Antibody design against EspC

The target is the excreted virulence factor EspC from Micromonosporaceae: MATDSLDELSTAVLGPSGRLGEVIADAPRLTHSVQALECDRRALLAAMTARAAADRHAEEQLAQRLTAYRQRTADVLHQAYGVDLGGET

The starting antibody Fv is: VH: EVQLQESGPSLVKPSQTLSLTCSVTGDSKGISAWNWIRKFPGNKLEYMGYILILLIIKYNPSLESRISITRDTSKNQYYLQLNSVTTEDTATYFCARLVLKNYHMYWGQGTTLTVSS VL: QAVVTQESALTTSPGETVTLTCRSSTGAITDGHKVNWVQEKPDHLFTGLIGGTSNRVPGVPARFSGSLIGDKAALTITGAQTEDEAIYFCALNYNRLLVFGGGTKLTVL

The predicted pose of the binder on its target:
């Protein structure tokens, strides 16, 4: 994995446009889940800042963590906005 | 008010790659899916796919092997790439914003693409 | 794969109430389908009217309303005007992908 690819994923997932705070107003039942994700987001940003660029194992682990965070966040967005009962099932 | 404007070529040759840009201006507050939709001659609409925050992307299965939707958040632009086009890809292409909270939909003006030798 | 069906054409007169319908091949339409109604006027001018079954888009005249009637989705225009002459499409959400109907051409005479 190239450092640029990890940085691009991090920017897309953890940047300002990836914040989920407004989900709480739209789906208050998900407040605890969104708050937990915001904690994970801050931890990932700190890990991205502290990483050694030449350490390929650490970058692979961060890429896996970012992918998992993205998947959990997508699940929260689905629960808040996109329960599709029509053609899905 | 949010405005969407499609841009790109009006003519592409078969087997080439179509590349279109959706430029978004105005306040786009609210989590939204940014969609590409095309209208064929004969009044048929086809939903092509969307991109959402976090690089959440989903494509119409019929196009999945040929389509790519990307974005540049610093420019507030969304891109459609469709590979290996044929004359059957001749259509008017639209970008559209779908606000997830209430499913309100805002459309661009469309751009007509002809695929011809 | 789901097929979404609409009347091909309807005719009404100014001041009349007209209802356009939308049907799914997969069964009854529900709020989970997130029904969208859009209007097309000449030169590919598309305007969103209704999202999520009944949520009118800001700026859309109050004469447009969306609902579910029986197994179908409906767009009702109460007091049609000559400017409402257009093609109307419904769209249903299947796993976050939209499927459009064939469109209804509304003529206002």
């Amino acid at each position: 994995m190239a450092t640029d690819s990890l940085d691009e994923l991090s920017t897309a997932v953890l940047g300002p446009s990836g914040r989920l705070g407004e989900v709480i107003a739209d789906a208050p039942r998900l407040t605890h889940s969104v708050q937990a994700l915001e904690c994970d987001r801050r931890a990932l940003l700190a890990a991205m800042t502290a990483r050694a660029a030449a350490d390929r194992h650490a970058e692979e682990q961060l890429a896996q963590r970012l992918t998992a965070y993205r998947q959990r966040t997508a699940d929260v967005l689905h629960q808040a906005y996109g329960v599709d009962l029509g053609g899905e099932t | 008010e949010v405005q969407l404007q499609e841009s790109g070529p009006s003519l592409v040759k078969p087997s080439q790659t179509l590349s279109l840009t959706c430029s978004v201006t105005g306040d786009s507050k609210g989590i939204s899916a940014w969609n590409w939709i095309r209208k064929f001659p004969g009044n048929k609409l086809e939903y092509m796919g969307y991109i959402l925050i976090l690089l959440i992307i989903k494509y119409n299965p019929s196009l999945e092997s040929r389509i790519s939707i990307t974005r540049d958040t610093s420019k507030n632009q969304y891109y459609l790439q469709l590979n290996s086009v044929t004359t059957e890809d001749t259509a008017t292409y639209f970008c559209a914003r779908l606000v997830l909270k209430n499913y309100h939909m805002y459309w661009g003006q469309g751009t007509t693409l002809t695929v011809s030798s | 794969q789901a097929v979404v069906t609409q009347e091909s054409a309807l005719t009404t007169s100014p001041g009349e109430t007209v209802t356009l319908t939308c049907r799914s091949s997969t069964g009854a339409i529900t709020d989970g389908h997130k029904v969208n109604w859009v209007q097309e006027k000449p030169d590919h001018l598309f305007t969103g009217l209704i999202g999520g079954t009944s949520n009118r888009v800001p700026g859309v005249p109050a004469r447009f309303s969306g609902s579910l009637i029986g197994d179908k989705a409906a767009l009702t225009i109460t007091g049609a005007q000559t400017e409402d002459e257009a093609i109307y499409f419904c769209a249903l959400n299947y796993n976050r992908l939209l499927v459009f109907g064939g469109g209804t051409k509304l003529t206002v005479l």

Binder residues are marked HC (heavy chain) or LC (light chain) and numbered sequentially along each chain; unmarked residues are the target's. The site is largely helical. Initially, CDR-H1 meets E22, L77 and Y81, CDR-H2 reaches A12, V13, R70, T73 and A74, and CDR-H3 meets D26 and Y81. The light chain touches H78 and loop residue G86.

All structures and binding outcomes here are computer predictions, not laboratory measurements. Each step changes the incumbent, the best design so far.

1. Q: HC A33 has no steady target contact, while HC L55 touches A12 and hydrogen-bonds through backbone to R70. What do HC A33S and L55N do? A: Predicted affinity is higher, and both carry forward. The asparagine keeps A12 but loses the hydrogen bond, and the serine makes no steady contact. Gains elsewhere may explain the result: HC S28 bonds to R19, HC L54 reaches Y69, and HC I56 meets R70.

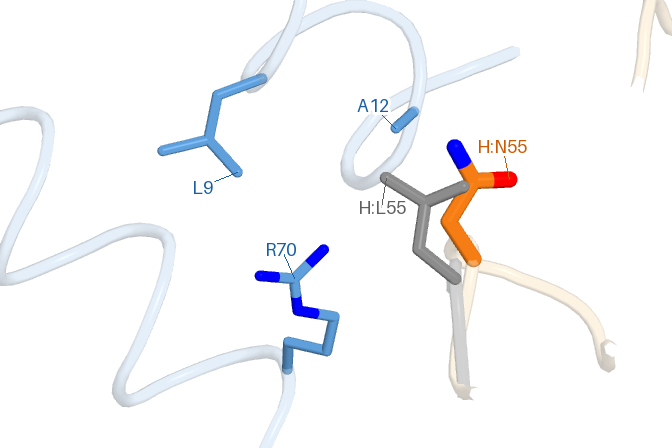
HC L55N beside A12 and R70, with the old side chain gray, the new one orange and target residues blue. Only one of the repeated predictions is pictured each time, with dashes for its possible hydrogen bonds; some don't hold up in repeat predictions, and the text doesn't count them.

2. Q: HC S28 bonds to R19, HC I31 bonds to E22 and touches L77, and LC N95 and R96 graze D84 and V83, respectively. How do HC S28T and I31F fare with LC N95L and R96N? A: They are computed to be unfavorable. The phenylalanine adds L20, V23 and Y81, and LC N96 bonds to the D84 backbone. Losing the CDR-H1 hydrogen bonds to R19 and E22 may outweigh these gains.

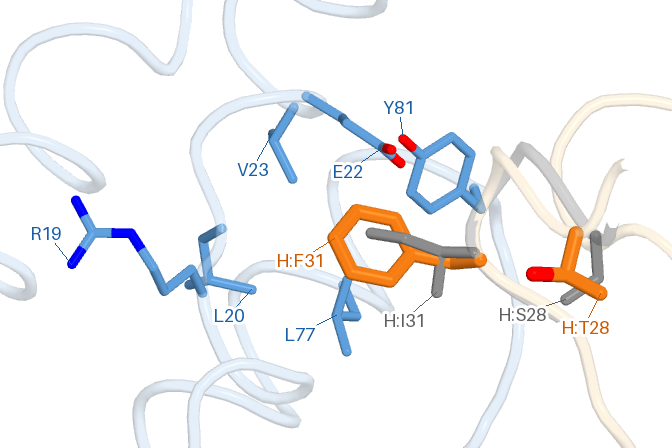
HC I31F and S28T near R19, E22, L77 and Y81.

3. Q: HC L100 rests against Y81, HC Y103 brushes Y81 and G82, and LC Y94 and N95 skim G86 and D84. What follows from HC L100P and Y103Q with LC Y94R and N95S? A: Predicted affinity is much lower, and no reliable complex emerges. Proline may distort CDR-H3 while removing leucine's hydrophobic contact, though any of the changes could contribute.

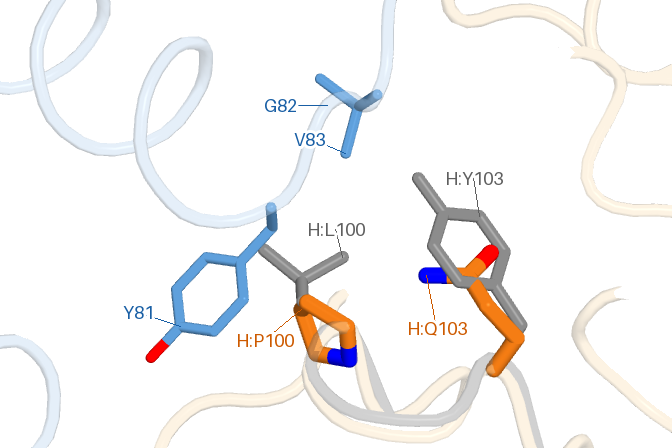
HC Y103Q and L100P near Y81, G82 and V83, overlaid on the incumbent's pose.

4. Q: HC G30 lies lightly against R19 and E22, and HC L54 nestles among V13, Y69, R70 and T73. What about HC G30L and L54F? A: The pair is computed to be strongly unfavorable, leaving the binding mode uncertain. An aromatic ring may not fit the leucine's niche, or CDR-H1 may need glycine's flexibility.

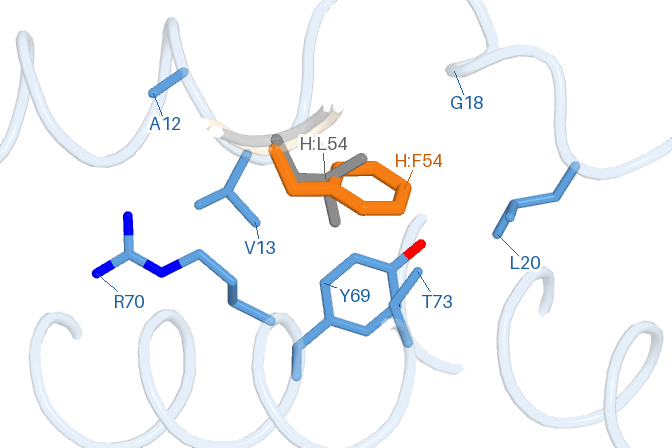
HC L54F among V13, Y69, R70 and T73, overlaid on the incumbent's pose.

5. Q: HC I56 contacts R70 and A74, HC L100 contacts Y81, and HC G30 and Y103 touch the target only lightly. How do HC G30I, I56G, L100E and Y103G compare? A: Predicted affinity is far lower, with no dependable placement. The glycines remove bulky side chains and glutamate puts charge at a hydrophobic contact, plausibly weakening several patches together.

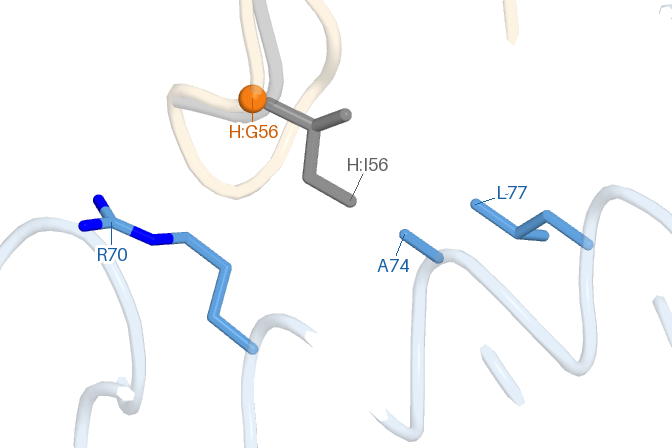
HC I56G near R70, A74 and L77, overlaid on the incumbent's pose.

6. Q: HC I31 meets E22 and L77, HC L54 fills its niche, LC T26 has no steady contact, and LC N93 grazes V83. What happens with HC I31F and L54R plus LC T26I and N93T? A: The set is computed to be very unfavorable, and the pose is unresolved. HC I31F still allowed docking in step 2, so one suspect is the new arginine, a positive charge beside R70.

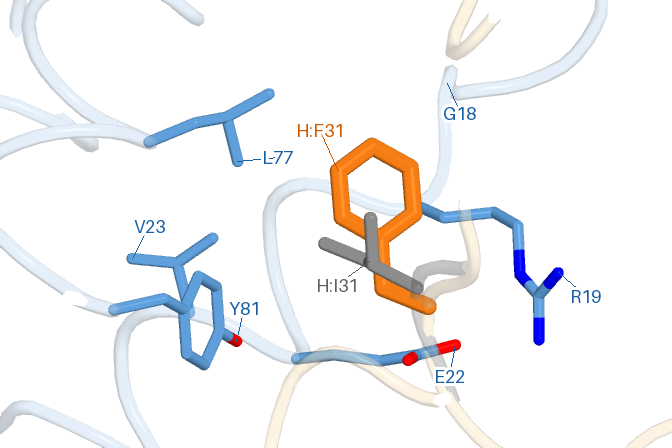
HC I31F near E22, L77 and Y81, overlaid on the incumbent's pose.

7. Q: HC N55 touches A12, and HC K101 forms a salt bridge with D26. What is the effect of HC N55V and K101R? A: Predicted affinity is much lower. Arginine keeps the salt bridge, while valine trades A12 for L14 and R70. HC L54 loses V13 and Y69, and HC S28 loses its R19 bond, suggesting that the loops sit less well.

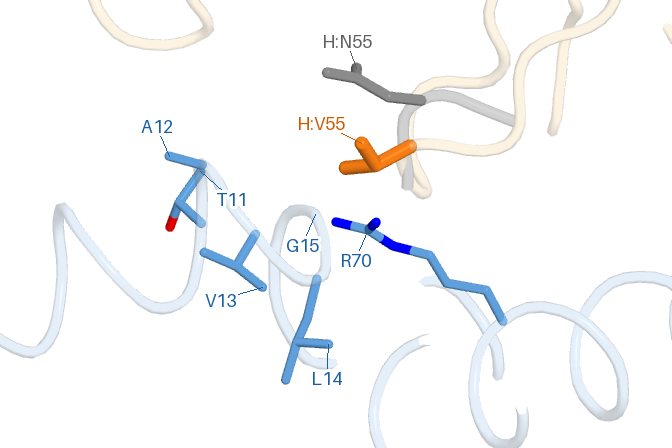
HC N55V near A12, L14 and R70.

8. Q: HC I53 leans on L77, and LC R96 brushes V83. How do HC I53W and LC R96Q turn out? A: They are computed to be unfavorable. Tryptophan bonds to the L14 backbone and adds R19, L20 and T73, while glutamine still brushes V83. The large ring may displace its neighbors, since HC L54 loses its packing against V13 and R70, and HC S28 loses its R19 bond.

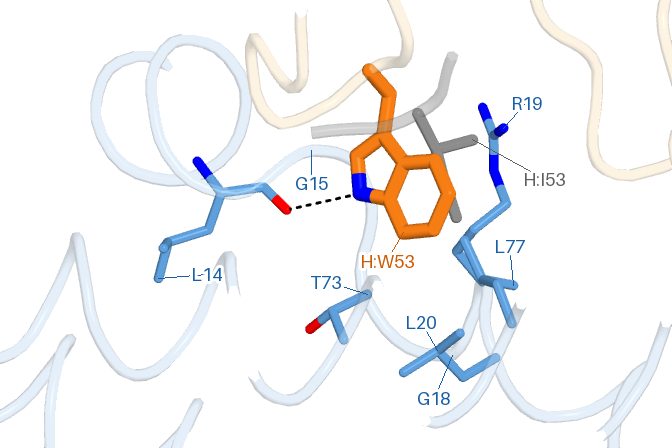
HC I53W among L14, R19, L20, T73 and L77.

9. Q: HC I56 contacts R70 and A74, while HC Y103 skims Y81 and G82, LC N93 skims V83, and LC N95 skims D84. What comes of HC I56M and Y103F with LC N93L and N95S? A: Predicted affinity is higher, making this the incumbent. Methionine adds T73 and G86, HC F103 and LC L93 settle against V83, and the serine still skims D84. The pose shifts, bringing HC Y50 and L52 onto L85, although the HC S28 bond to R19 is lost. Better hydrophobic coverage of the target's loop probably helps, but no single change can be credited.

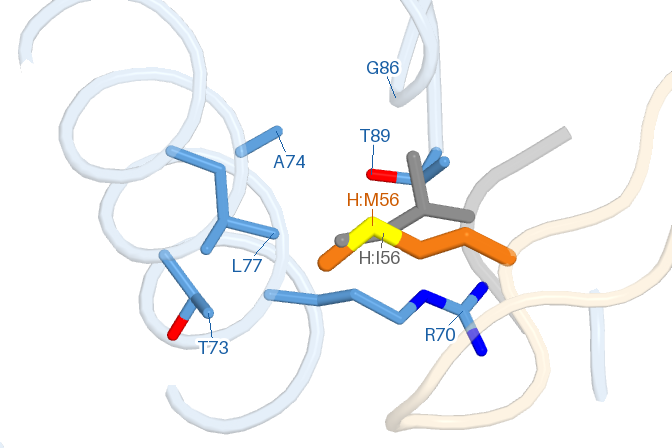
HC I56M near R70, T73, A74 and G86.

10. Q: HC Y50 touches L85 and bonds to its backbone, and HC N55 touches A12. Where do HC Y50H and N55R lead? A: The pair is computed to be favorable and is kept. Histidine preserves the L85 interactions, and arginine retains A12 while forming a salt bridge with D4. Elsewhere, LC R96 pairs with D84, HC L100 gains L77, and LC L93 moves from V83 to L85. The new charge pairs may outweigh repulsion between HC R55 and nearby R70.

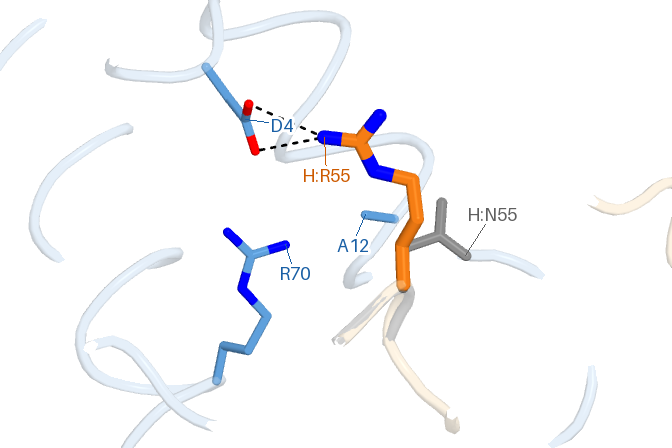
HC N55R with D4, A12 and R70.

11. Q: HC K101 pairs with D26 and touches Y81, and HC F103 covers V83. What do HC K101H and F103M bring? A: Predicted affinity is far lower, without a trustworthy pose. Histidine, shorter and mostly neutral, is probably a poor partner for D26, and methionine may cover V83 less well than a ring.

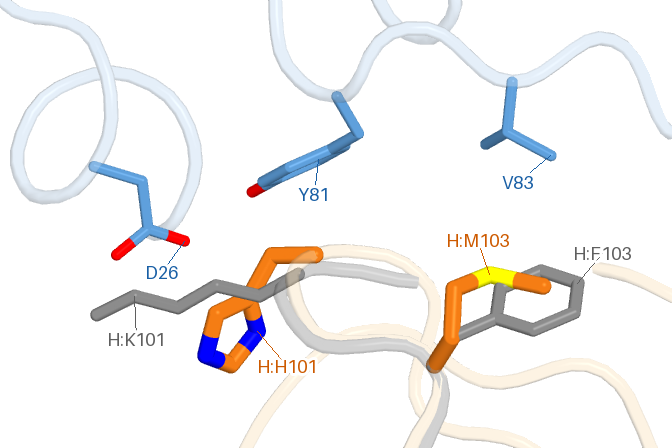
HC K101H and F103M near D26, Y81 and V83, overlaid on the incumbent's pose.

12. Q: HC D27 has no steady contact, HC G30 bonds through backbone to E22, HC I53 touches L77, and LC L93 touches L85. How does the design respond to HC D27H, G30Y and I53A with LC L93T? A: The combination is computed to be strongly unfavorable. Tyrosine touches E22 without the bond, alanine loses L77, threonine only grazes L85, and HC H27 stays off the target. The pose shifts and HC H50 loses L85 too, so the shortened hydrophobic side chains may anchor poorly.

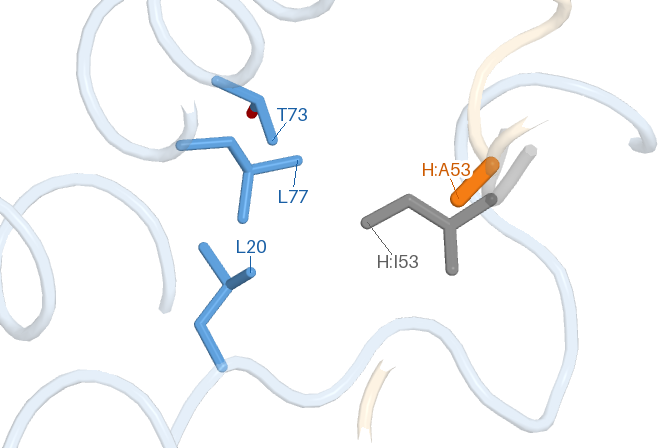
HC I53A near L20, T73 and L77.

13. Q: HC S28 again bonds to R19, HC L52 touches L85, and HC R55 pairs with D4. LC R96 pairs with D84 and bonds to the G86 and G87 backbone. What about HC S28L, L52F and R55L with LC R96K? A: Predicted affinity is lower. Phenylalanine adds L77, but all those salt bridges and hydrogen bonds disappear, which likely explains the loss. Lysine still lies along the loop, yet lacks arginine's broad, hydrogen-donating tip.

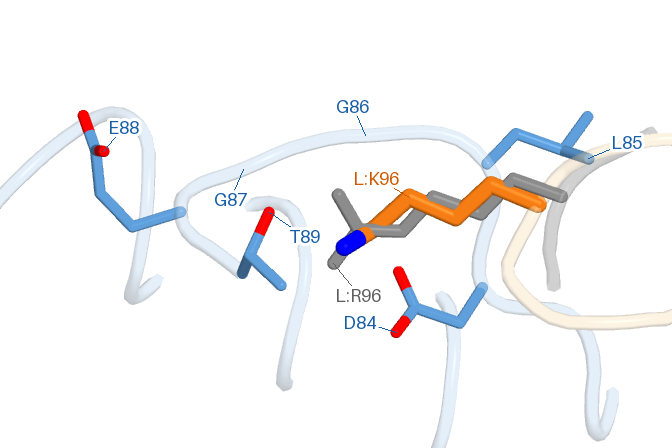
LC R96K beside D84, L85, G86 and G87.

14. Q: HC L54 occupies its niche beside R70, and LC R96 holds the loop from D84 to G87. What results from HC L54R and LC R96E? A: Both together are computed to be highly unfavorable, and no convincing complex forms. Each would put like charges together, arginine near R70 and glutamate near D84, so repulsion is a plausible cause.

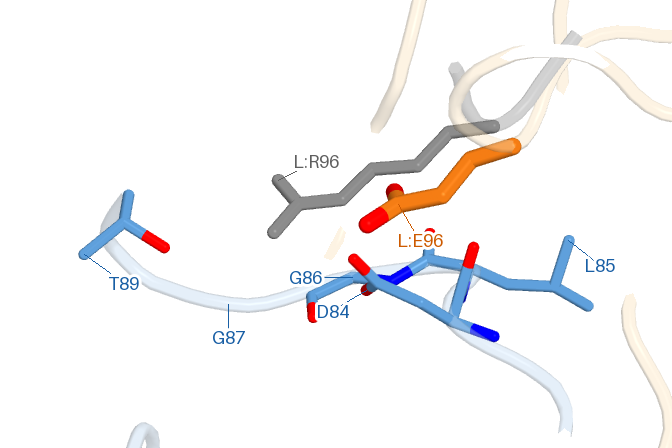
LC R96E near D84, G86 and G87, overlaid on the incumbent's pose.

15. Q: HC D27 lacks steady contact, HC K29 brushes R19 and E22, HC G30 bonds to E22, and HC L52 touches L85. How do HC D27S, K29L, G30N and L52P perform? A: Predicted affinity is much lower, and the docking is uncertain. Removing glycine and introducing proline may reshape CDR-H1 and CDR-H2.

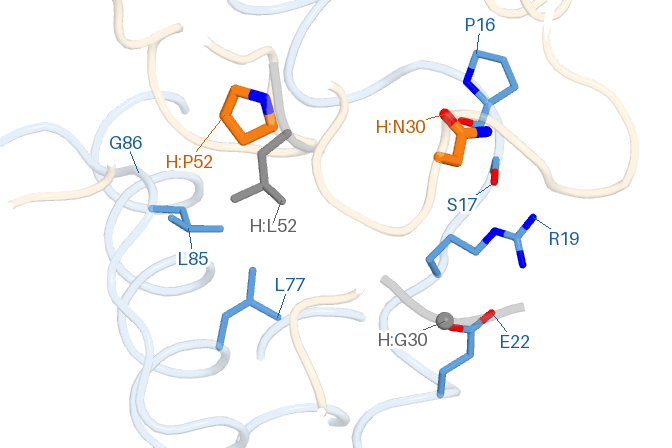
HC L52P and G30N near R19, E22 and L85, overlaid on the incumbent's pose.

16. Q: HC D27 stays clear of the target, and HC I53 rests against L77. What is the outcome of HC D27S and I53R? A: They are computed to be very unfavorable, with no reliable pose. Arginine probably suits the hydrophobic surface at L77 poorly, although the serine could also affect loop shape.

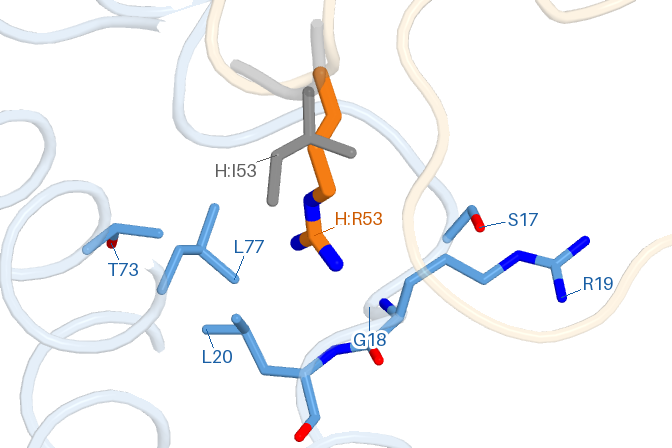
HC I53R near R19, L20, T73 and L77, overlaid on the incumbent's pose.

The best design comes from step 10 and also builds on steps 1 and 9. Its modelled interface is confident, and its predicted affinity is far higher than at the start.

Its sequences are: VH: EVQLQESGPSLVKPSQTLSLTCSVTGDSKGISSWNWIRKFPGNKLEYMGHILILRMIKYNPSLESRISITRDTSKNQYYLQLNSVTTEDTATYFCARLVLKNFHMYWGQGTTLTVSS VL: QAVVTQESALTTSPGETVTLTCRSSTGAITDGHKVNWVQEKPDHLFTGLIGGTSNRVPGVPARFSGSLIGDKAALTITGAQTEDEAIYFCALLYSRLLVFGGGTKLTVL

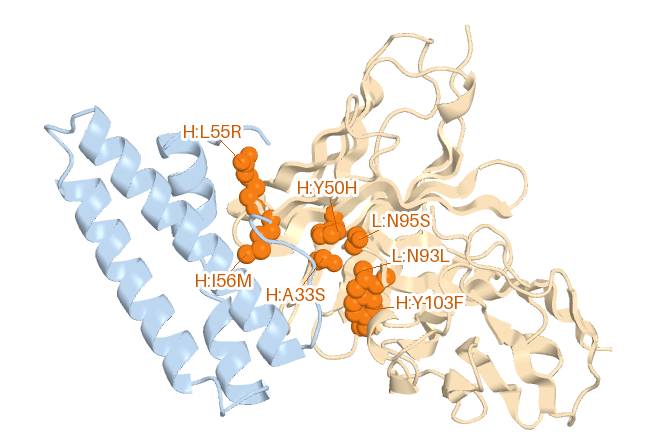
The final complex, with the target pale blue, the binder pale orange and side chains that differ from the start as orange spheres.

What does this target want? The predictions favor hydrophobic coverage of both the helices and the loop. Leucine at HC 54 fits among V13, Y69, R70 and T73, with methionine at HC 56 beside A74. Aliphatic HC I31, I53 and L100 cover L77. HC F103 covers V83, while HC L52 and LC L93 meet L85, whose backbone bonds to HC H50.

Around this core, the predictions favor positive side chains facing the aspartates: HC R55 for D4, HC K101 for D26 and LC R96 for D84. They also favor keeping HC S28, G30 and I31, which make backbone hydrogen bonds with R19 and E22.

They disfavor designs with charge or extra bulk at HC 53 and 54, shortened hydrophobic side chains, proline at HC 52 or 100, a replacement for HC G30, or an acid at LC 96. Because changes always come in groups, these preferences for individual positions remain inferences.